# Tuning a nanobody against an NADH:ubiquinone oxidoreductase subunit domain

The starting design is a 118-residue nanobody modelled against an NADH:ubiquinone oxidoreductase 30kDa subunit domain-containing protein from unclassified Verrucomicrobiota.

Target sequence: MRPDRVVDDAELLDRNGFALDAVTGMDWIAENEMEVVYDYFHPADSCRVVVRTRVPRSKPEVPTISQVYPGANWHERETHEFFGIVFLGHPNLTPLLLPEDATYHPLRKDFVA

Starting nanobody: QVQLVESGGGLVRPGGSLRLSCAASGSISSFDAMGWYRQAPGKQRELVARIYKRGRTLYADSVKGRFTISRDNAKNAVYLQMNSLKPEDTAVYYCNALDYRYDGKLYWGQGTQVTVSS

Structure prediction before any mutation:
């Protein structure tokens, strides 16, 4: 999935009654990419849809879907914290769970505690 | 008002197992995410494992394949099964929960010590 399509996909899924379950990431360090994974769930029939998008690890940016799914705000903030993926247009990407001044991303493959 | 209380920590030999429990005073079925963090003396806090409302999980590479996070809504608890423990797993382990519905309320437990030593 191309990263510039994630908002369009979210709008389509929202119109079709899907709820957002999670926004998560993955570090594909060997391929120099980050991946964002969107897990959607339809409450009426338990149907699941997974949307995946990859971005360059050196500039890991995707548009926020928080204007379509307000709950994505918190998932995107966490994912930024864990992986350093930037959600363009997100209102607040300051650390949520790590120390306020943290500049490290503990789910990156090259992270050393 | 939600409180998280960890239990199950202790001293164990390398190669051993522990199961951490995190009991919530409120319903955990309302939390969008729960997880375990750890911090060893002189180290930065790091994520160990995360579990989302419908079962998606994330693990730190250092624990992948050895640790398993799970949640039991009926028992109102989150667990961390820790197998094949190593000395570098020695840390205070903290349970955490995020509830999106209340403008993103964030809850932390007090922590439980895990020591892996000969």
């Amino acid at each position: 999935m191309r990263p510039d399509r994630v908002v369009d996909d979210a709008e389509l899924l929202d119109r079709n009654g899907f709820a957002l379950d999670a926004v998560t990431g993955m570090d594909w360090i060997a391929e120099n990419e980050m991946e964002v994974v969107y897990d959607y769930f339809h409450p009426a029939d338990s149907c699941r849809v997974v949307v995946r998008t990859r971005v360059p690890r050196s500039k890991p940016e995707v548009p926020t879907i928080s204007q379509v799914y307000p709950g994505a705000n918190w998932h995107e903030r966490e994912t930024h914290e864990f992986f350093g993926i930037v959600f363009l247009g997100h209102p607040n990407l300051t650390p949520l769970l790590l120390p306020e001044d943290a500049t490290y991303h503990p789910l990156r493959k090259d992270f050393v505690a | 008002q939600v409180q998280l209380v960890e239990s199950g920590g202790g001293l164990v030999r390398p190669g051993g197992s522990l199961r951490l429990s995190c009991a919530a005073s409120g319903s955990i079925s309302s939390f969008d995410a729960m997880g375990w963090y750890r911090q060893a003396p002189g180290k930065q806090r790091e994520l160990v494992a995360r579990i989302y409302k419908r079962g998606r999980t994330l693990y730190a590479d250092s624990v992948k394949g050895r640790f398993t996070i799970s949640r039991d809504n009926a028992k109102n608890a989150v667990y961390l099964q820790m197998n094949s423990l190593k000395p570098e797993d020695t840390a205070v382990y903290y349970c955490n929960a995020l509830d999106y519905r209340y403008d993103g309320k964030l809850y932390w437990g007090q922590g439980t010590q895990v020591t892996v030593s000969s």

All structures and binding effects here are computed estimates, with no experimental test behind them. Numbering runs sequentially along each chain rather than by an antibody scheme, and residues belong to the nanobody unless marked as the target's.

The CDR2 loop lies across the target's strands and a neighboring helix. Its R50 and R56 form salt bridges with target E78 and D39 respectively, and Y52 hydrogen-bonds to target E78. In CDR3, L98 and Y100 rest against target W74, while L106 meets the target's loop residues L96 and L97. The framework also takes part, with Y37, L47 and W108 covering target F82, L97 and L107, and D61 pairing with target K109.

## 1. K53R/L58T

Q: What does K53R/L58T, in CDR2, do to the starting design?

A: It is predicted to bind far worse, and the model cannot place it reliably. K53 only grazes target D21, whereas L58 nestles against target T24, F82 and L107. The shorter, polar threonine may cover that patch poorly, though the changes are not separated.

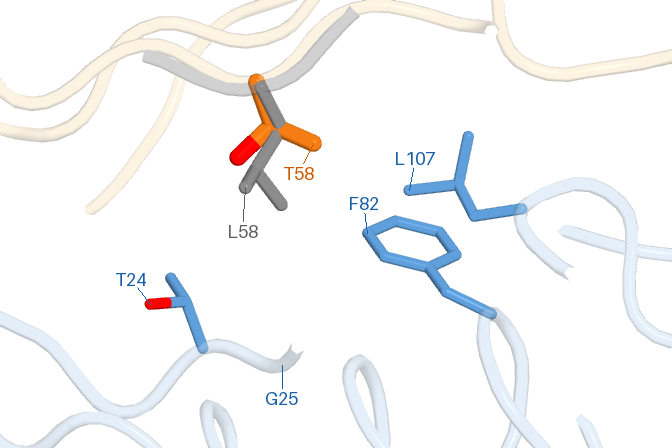
L58T overlaid on the earlier pose near target T24, G25, F82 and L107, with the old side chain gray, the new one orange and target residues blue. Each close-up shows one of several predicted models, with close polar atoms joined by dashes; a bond that most other predictions lack is treated as absent in the text.

## 2. D103V/L106F

Q: How does CDR3 take D103V/L106F?

A: By the model, binding becomes much less likely, with no dependable pose. D103 only brushes target W74, while L106 lies against target L96 and L97. A rigid ring may fit those leucines badly, or losing the aspartate may disturb the loop.

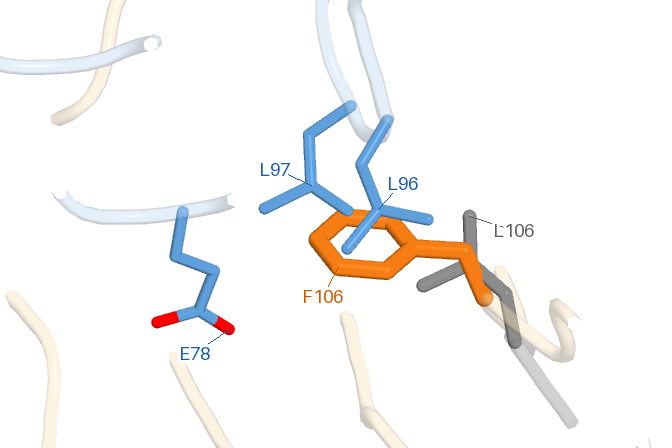
L106F overlaid on the earlier pose beside target E78, L96 and L97.

## 3. Y52T/L98V

Q: What follows from the smaller side chains of Y52T/L98V?

A: Predicted binding is far weaker, and the placement is uncertain. Y52 spans target A22, T24 and H75 and hydrogen-bonds to target E78, a reach threonine probably lacks. L98, beside target W74, also shrinks, so neither change takes sole blame.

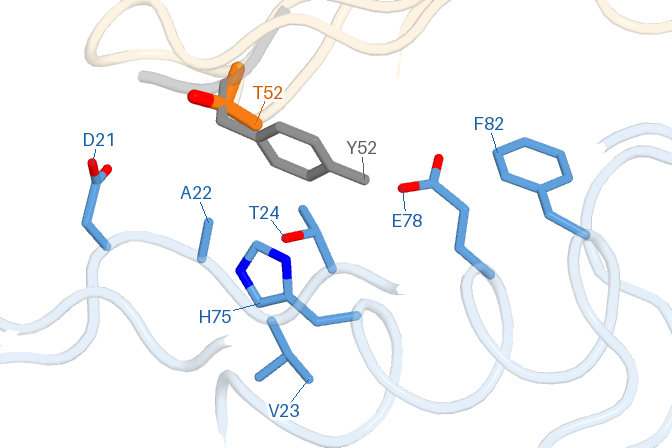
Y52T among target D21, A22, T24, H75, E78 and F82.

## 4. L58S/L106F

Q: How does L58S/L106F, replacing a leucine in both CDR2 and CDR3, fare?

A: This variant is much less likely to bind, by the model, and finds no convincing position. Serine would give up most of the nonpolar surface facing target F82 and L107. Phenylalanine again replaces the leucine beside target L96 and L97, and either could be responsible.

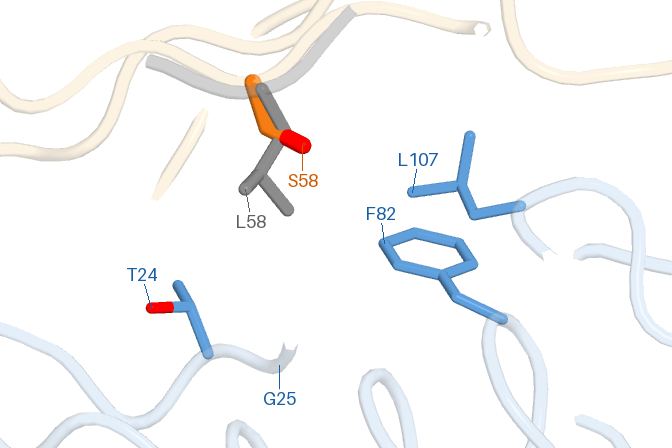
L58S overlaid on the earlier pose near target T24, G25, F82 and L107.

## 5. L98A

Q: What happens when L98A shortens a CDR3 side chain?

A: The variant is predicted to bind better and becomes the current lead. Alanine gives up the contact with target W74, but Y100 gains a hydrogen bond to target E78, and R54 a salt bridge to target D21. Trimming the leucine may let CDR3 settle differently, outweighing losses such as R56's hydrogen bond to target T24.

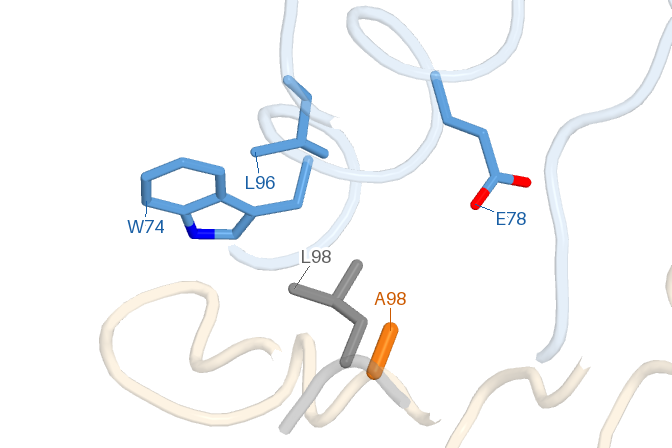
L98A with target W74, E78 and L96.

## 6. R50Y/G104L

Q: How does the current lead respond to R50Y/G104L?

A: It is predicted to bind far more weakly, and no trustworthy complex emerges. Tyrosine cannot reproduce R50's salt bridge to target E78. Leucine also adds bulk where G104 skims target W74, so lost charge and crowding are both plausible causes.

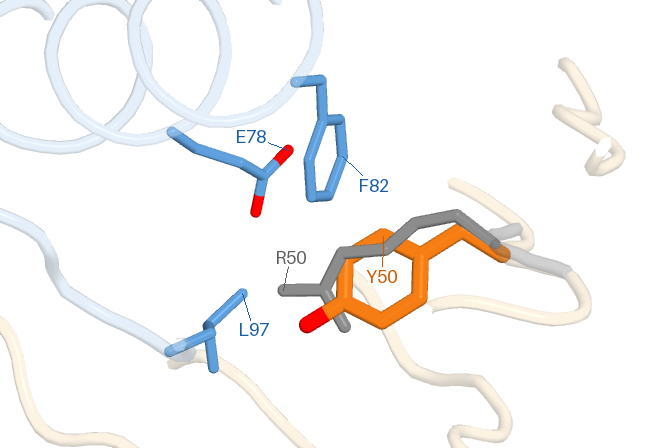
R50Y overlaid on the earlier pose near target E78, F82 and L97.

## 7. L106P

Q: What does L106P do in CDR3?

A: Predicted binding is essentially unchanged, and the current lead keeps its leucine. Proline holds the contact with target L97 but leaves target L96, and R54 loses its salt bridge to target D21. A compact nonpolar residue seems sufficient here.

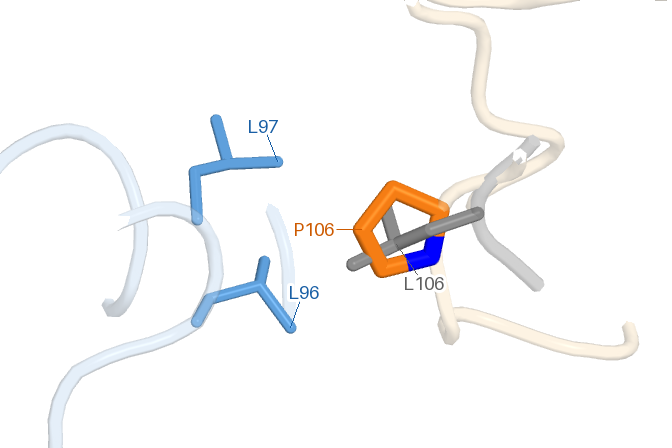
L106P beside target L96 and L97.

## 8. L58W/Y100F

Q: What comes of L58W/Y100F?

A: The model rates binding as much less likely and gives no reliable arrangement. Phenylalanine lacks the hydroxyl that Y100 offers target E78, while tryptophan may be too large for the space beside target F82 and L107. This pair cannot distinguish the two effects.

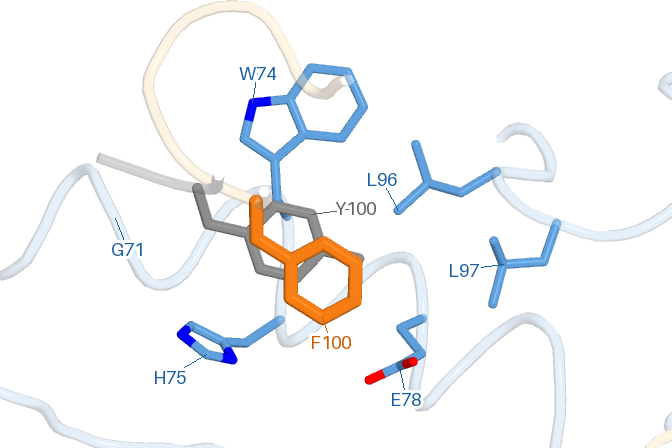
Y100F among target G71, W74, H75, E78, L96 and L97.

## 9. R56N/G104Y

Q: Where does R56N/G104Y take the design?

A: It is predicted to bind far worse. N56 replaces the salt bridge to target D39 with a hydrogen bond. Y104 reaches target W74, L96 and E78, but Y100 loses touch with target L96. The lost charge pair, or a ring displacing its neighbors, may outweigh the new contacts.

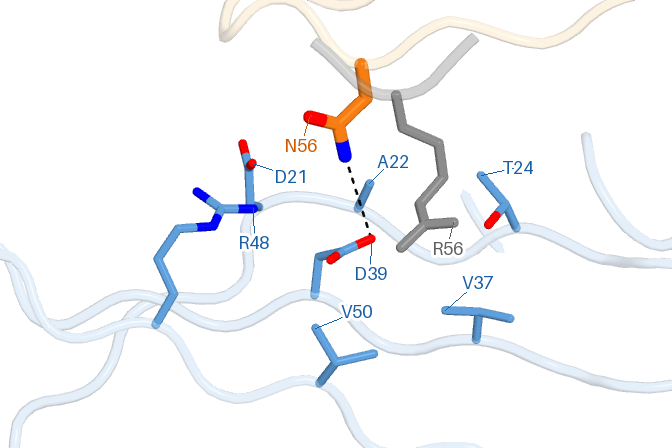
R56N near target D21, T24, V37, D39 and R48.

## 10. D32N/K53N

Q: What if D32N/K53N neutralizes a charge in both CDR1 and CDR2?

A: Tighter binding is predicted, and both changes join L98A in the current lead. N32 eases away from target H75, and N53 lightly brushes target D21. R54 trades its salt bridge with target D21 for a backbone hydrogen bond. These shifts do not clearly explain the gain.

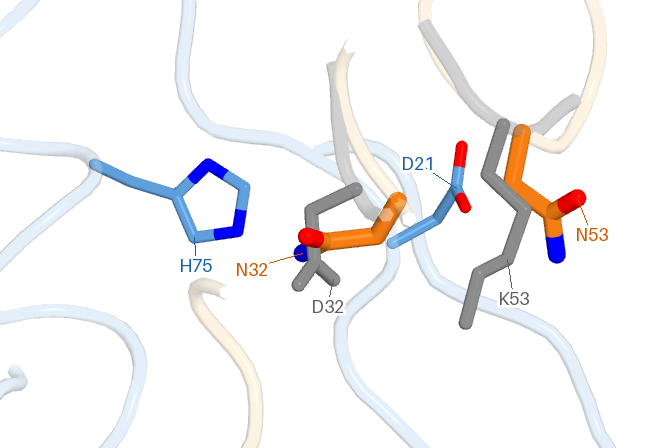
D32N/K53N with target D21 and H75.

## 11. R101S/Y102G

Q: What is the effect of R101S/Y102G, which removes bulk from CDR3?

A: This variant is more likely to bind, by the model, and is carried forward as the current lead. Neither residue at 101 holds a lasting contact. Where Y102 merely grazes target W74, G102 hydrogen-bonds to it through the backbone. Glycine's flexibility may allow that approach, though serine could also contribute.

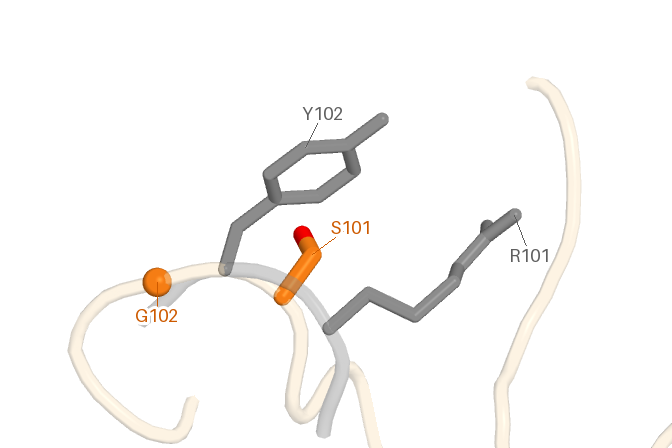
R101S/Y102G, with no target residue near enough to be drawn.

## 12. G104I/L106Y

Q: How do the larger side chains of G104I/L106Y perform?

A: Modelled binding is far weaker. I104 meets target W74 and L96, and Y106 adds a hydrogen bond to target E78. However, Y37 leaves target L97 and R50 fits less closely against target E78, suggesting that the added bulk shifts the surrounding interface.

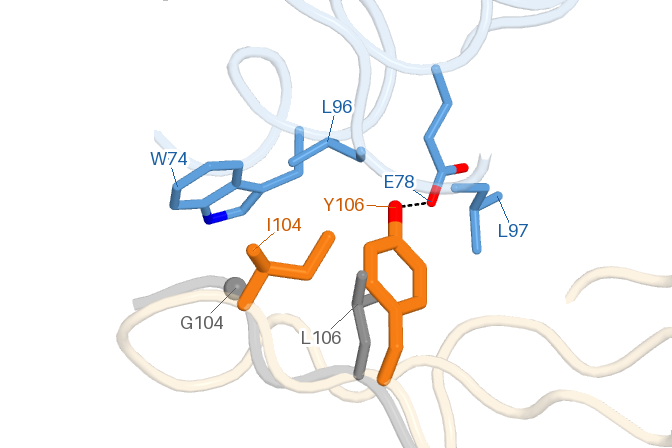
G104I/L106Y against target W74, E78, L96 and L97.

## 13. L58Y

Q: What does L58Y do by itself?

A: The variant is predicted to bind much worse. Tyrosine keeps leucine's partners, reaches target F83 and hydrogen-bonds to the backbone of target G25. Meanwhile, Q44 and R45 lose contacts with target Y104, and Y52 with target A22. Accommodating the ring may push the nanobody out of position.

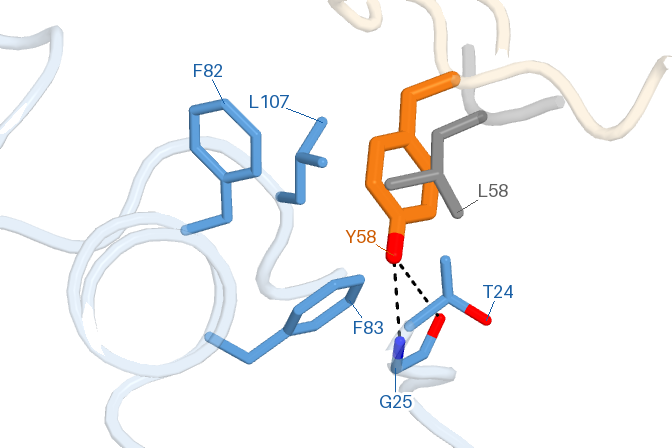
L58Y among target T24, G25, F82, F83 and L107.

## 14. L58W

Q: And L58W alone?

A: Binding is far less likely, by the model, which cannot settle on a pose. With Y100 intact, tryptophan is enough to cause the drop. The site formed by target T24, F82 and L107 appears to need leucine's size and shape as well as its nonpolar character.

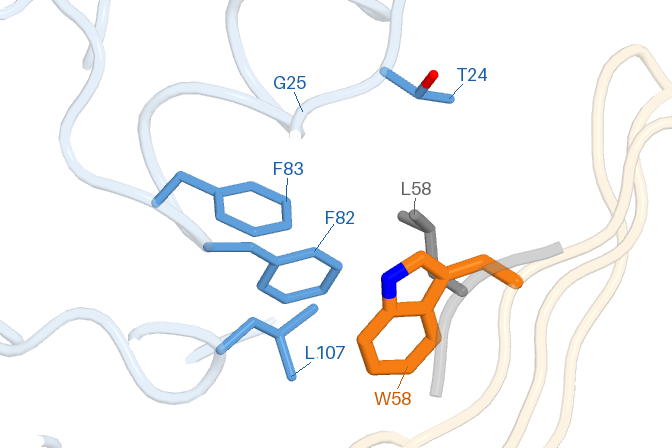
L58W beside target T24, G25, F82, F83 and L107.

## 15. R54M/G104Q

Q: How does R54M/G104Q compare with the current lead?

A: It is predicted to bind more weakly. Methionine stays against target D21 and F41 and removes a positive charge near target R48, while Q104 hydrogen-bonds to target W74. The cost may lie elsewhere: R45 loses its hydrogen bonds to target L97 and Y104, and L106 leaves target L96.

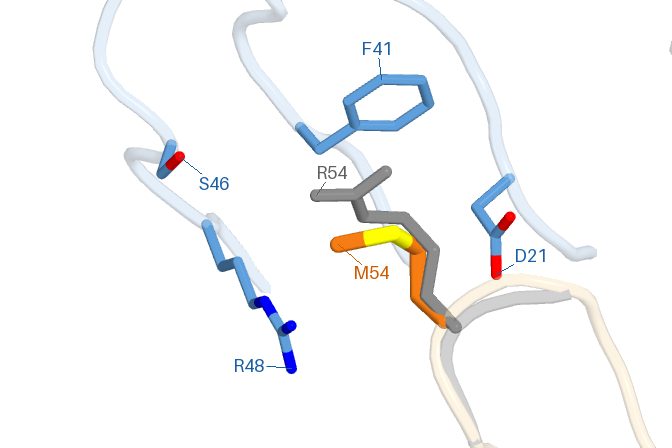
R54M near target D21, F41, S46 and R48.

## 16. R54Y/R56S

Q: What happens when R54Y/R56S replaces two CDR2 arginines?

A: Much worse binding is predicted. Both new residues hydrogen-bond to target D21 and R48, but the salt bridge to target D39 disappears. Although the arginines sit near target R48 and R52, their attraction to the nearby aspartates may matter more than that repulsion.

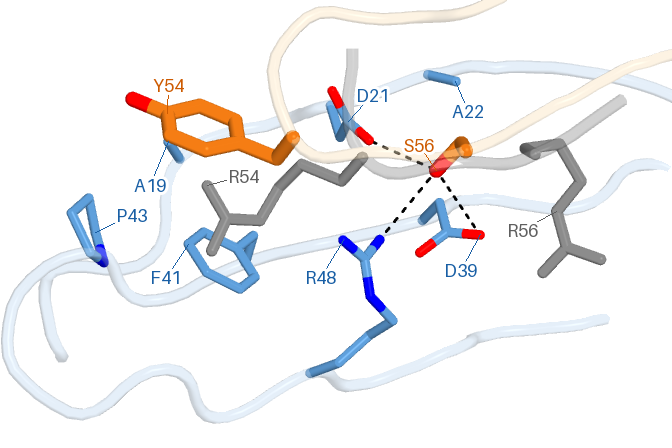
R54Y/R56S with target D21, D39, F41, P43 and R48.

## 17. Y52V/G102D

Q: What does Y52V/G102D bring?

A: The model makes this variant much less likely to bind. Valine retains target A22 but loses target T24 and the hydrogen bond to target E78. D102 loses the backbone hydrogen bond to target W74. Both loops give up a polar anchor, and either loss could matter.

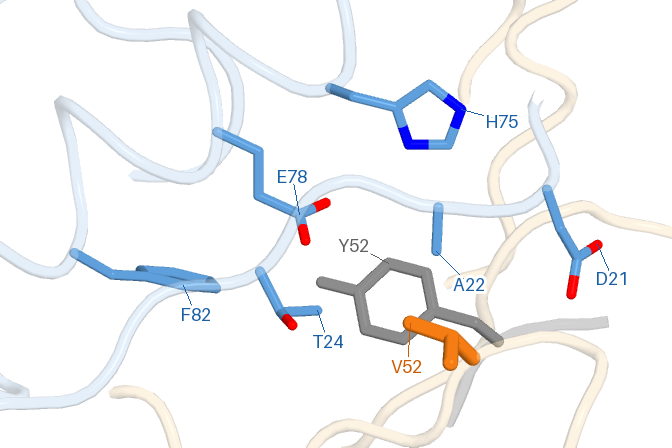
Y52V near target D21, A22, T24, H75, E78 and F82.

## 18. G104N

Q: How does the single change G104N fare?

A: Predicted binding is weaker. Asparagine makes fuller contact with target W74, and Y37 regains target F82, so the contacts do not explain the decline. Glycine may permit a loop shape that residues with side chains adopt less easily.

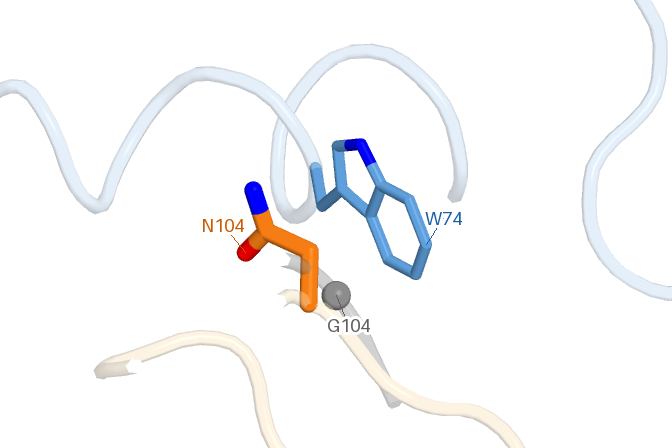
G104N beside target W74.

## 19. R54I

Q: What results from R54I in CDR2?

A: The variant is predicted to bind far more weakly. Isoleucine lies against target D21, A22 and D39, giving up target F41 and the backbone hydrogen bond to target R48. L58 also leaves target T24. A branched, nonpolar side chain probably suits these acidic neighbors poorly.

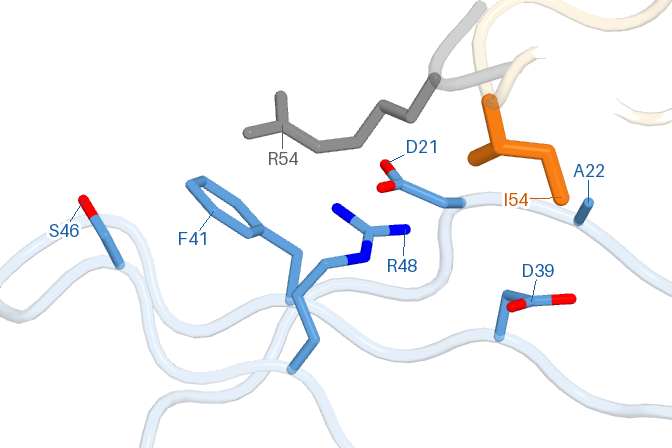
R54I among target D21, A22, D39, F41, S46 and R48.

## The final design and what the target wants

The best design is variant 11, carrying D32N/K53N/L98A/R101S/Y102G. It is predicted to bind far better than the start, and its interface is modelled with confidence.

Final nanobody: QVQLVESGGGLVRPGGSLRLSCAASGSISSFNAMGWYRQAPGKQRELVARIYNRGRTLYADSVKGRFTISRDNAKNAVYLQMNSLKPEDTAVYYCNAADYSGDGKLYWGQGTQVTVSS

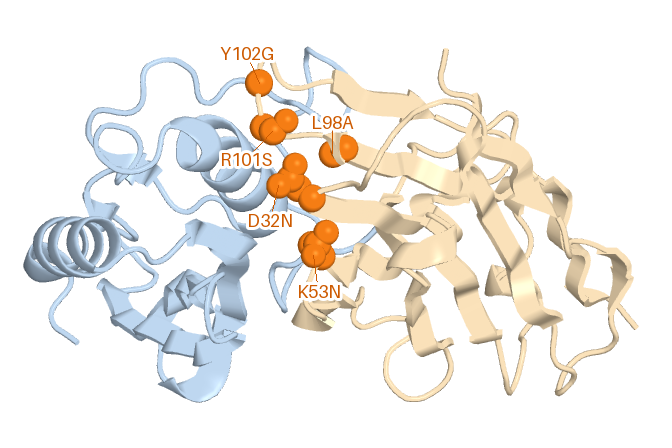
The whole final complex, with the target pale blue, the nanobody pale orange and the side chains that differ from the start as orange spheres.

The predictions favor a binder that surrounds target E78 with a positive charge from R50 and hydrogen bonds from Y52 and Y100. They also favor arginines at 54 and 56, beside target D21 and D39. Of these positions, only 54 is changed alone, so the others rest on contacts and paired changes.

On the nonpolar surfaces, the model prefers moderate size. Leucine at 58 fits target T24, F82 and L107, and leucine or proline at 106 suits target L97. Framework residues Y37, L47 and W108 extend that cover, while R45 and D61 supply polar links to the target's loops.

Near target W74, the predictions favor small CDR3 residues: alanine at 98, serine and glycine together at 101 and 102, and glycine at 104. They argue against aromatic rings at 58, and every paired variant with a small polar residue at 58, a ring at 106 or a shorter residue at 52 fares badly. Extra local contacts are a poor guide here, since they often come with losses elsewhere and weaker predicted binding.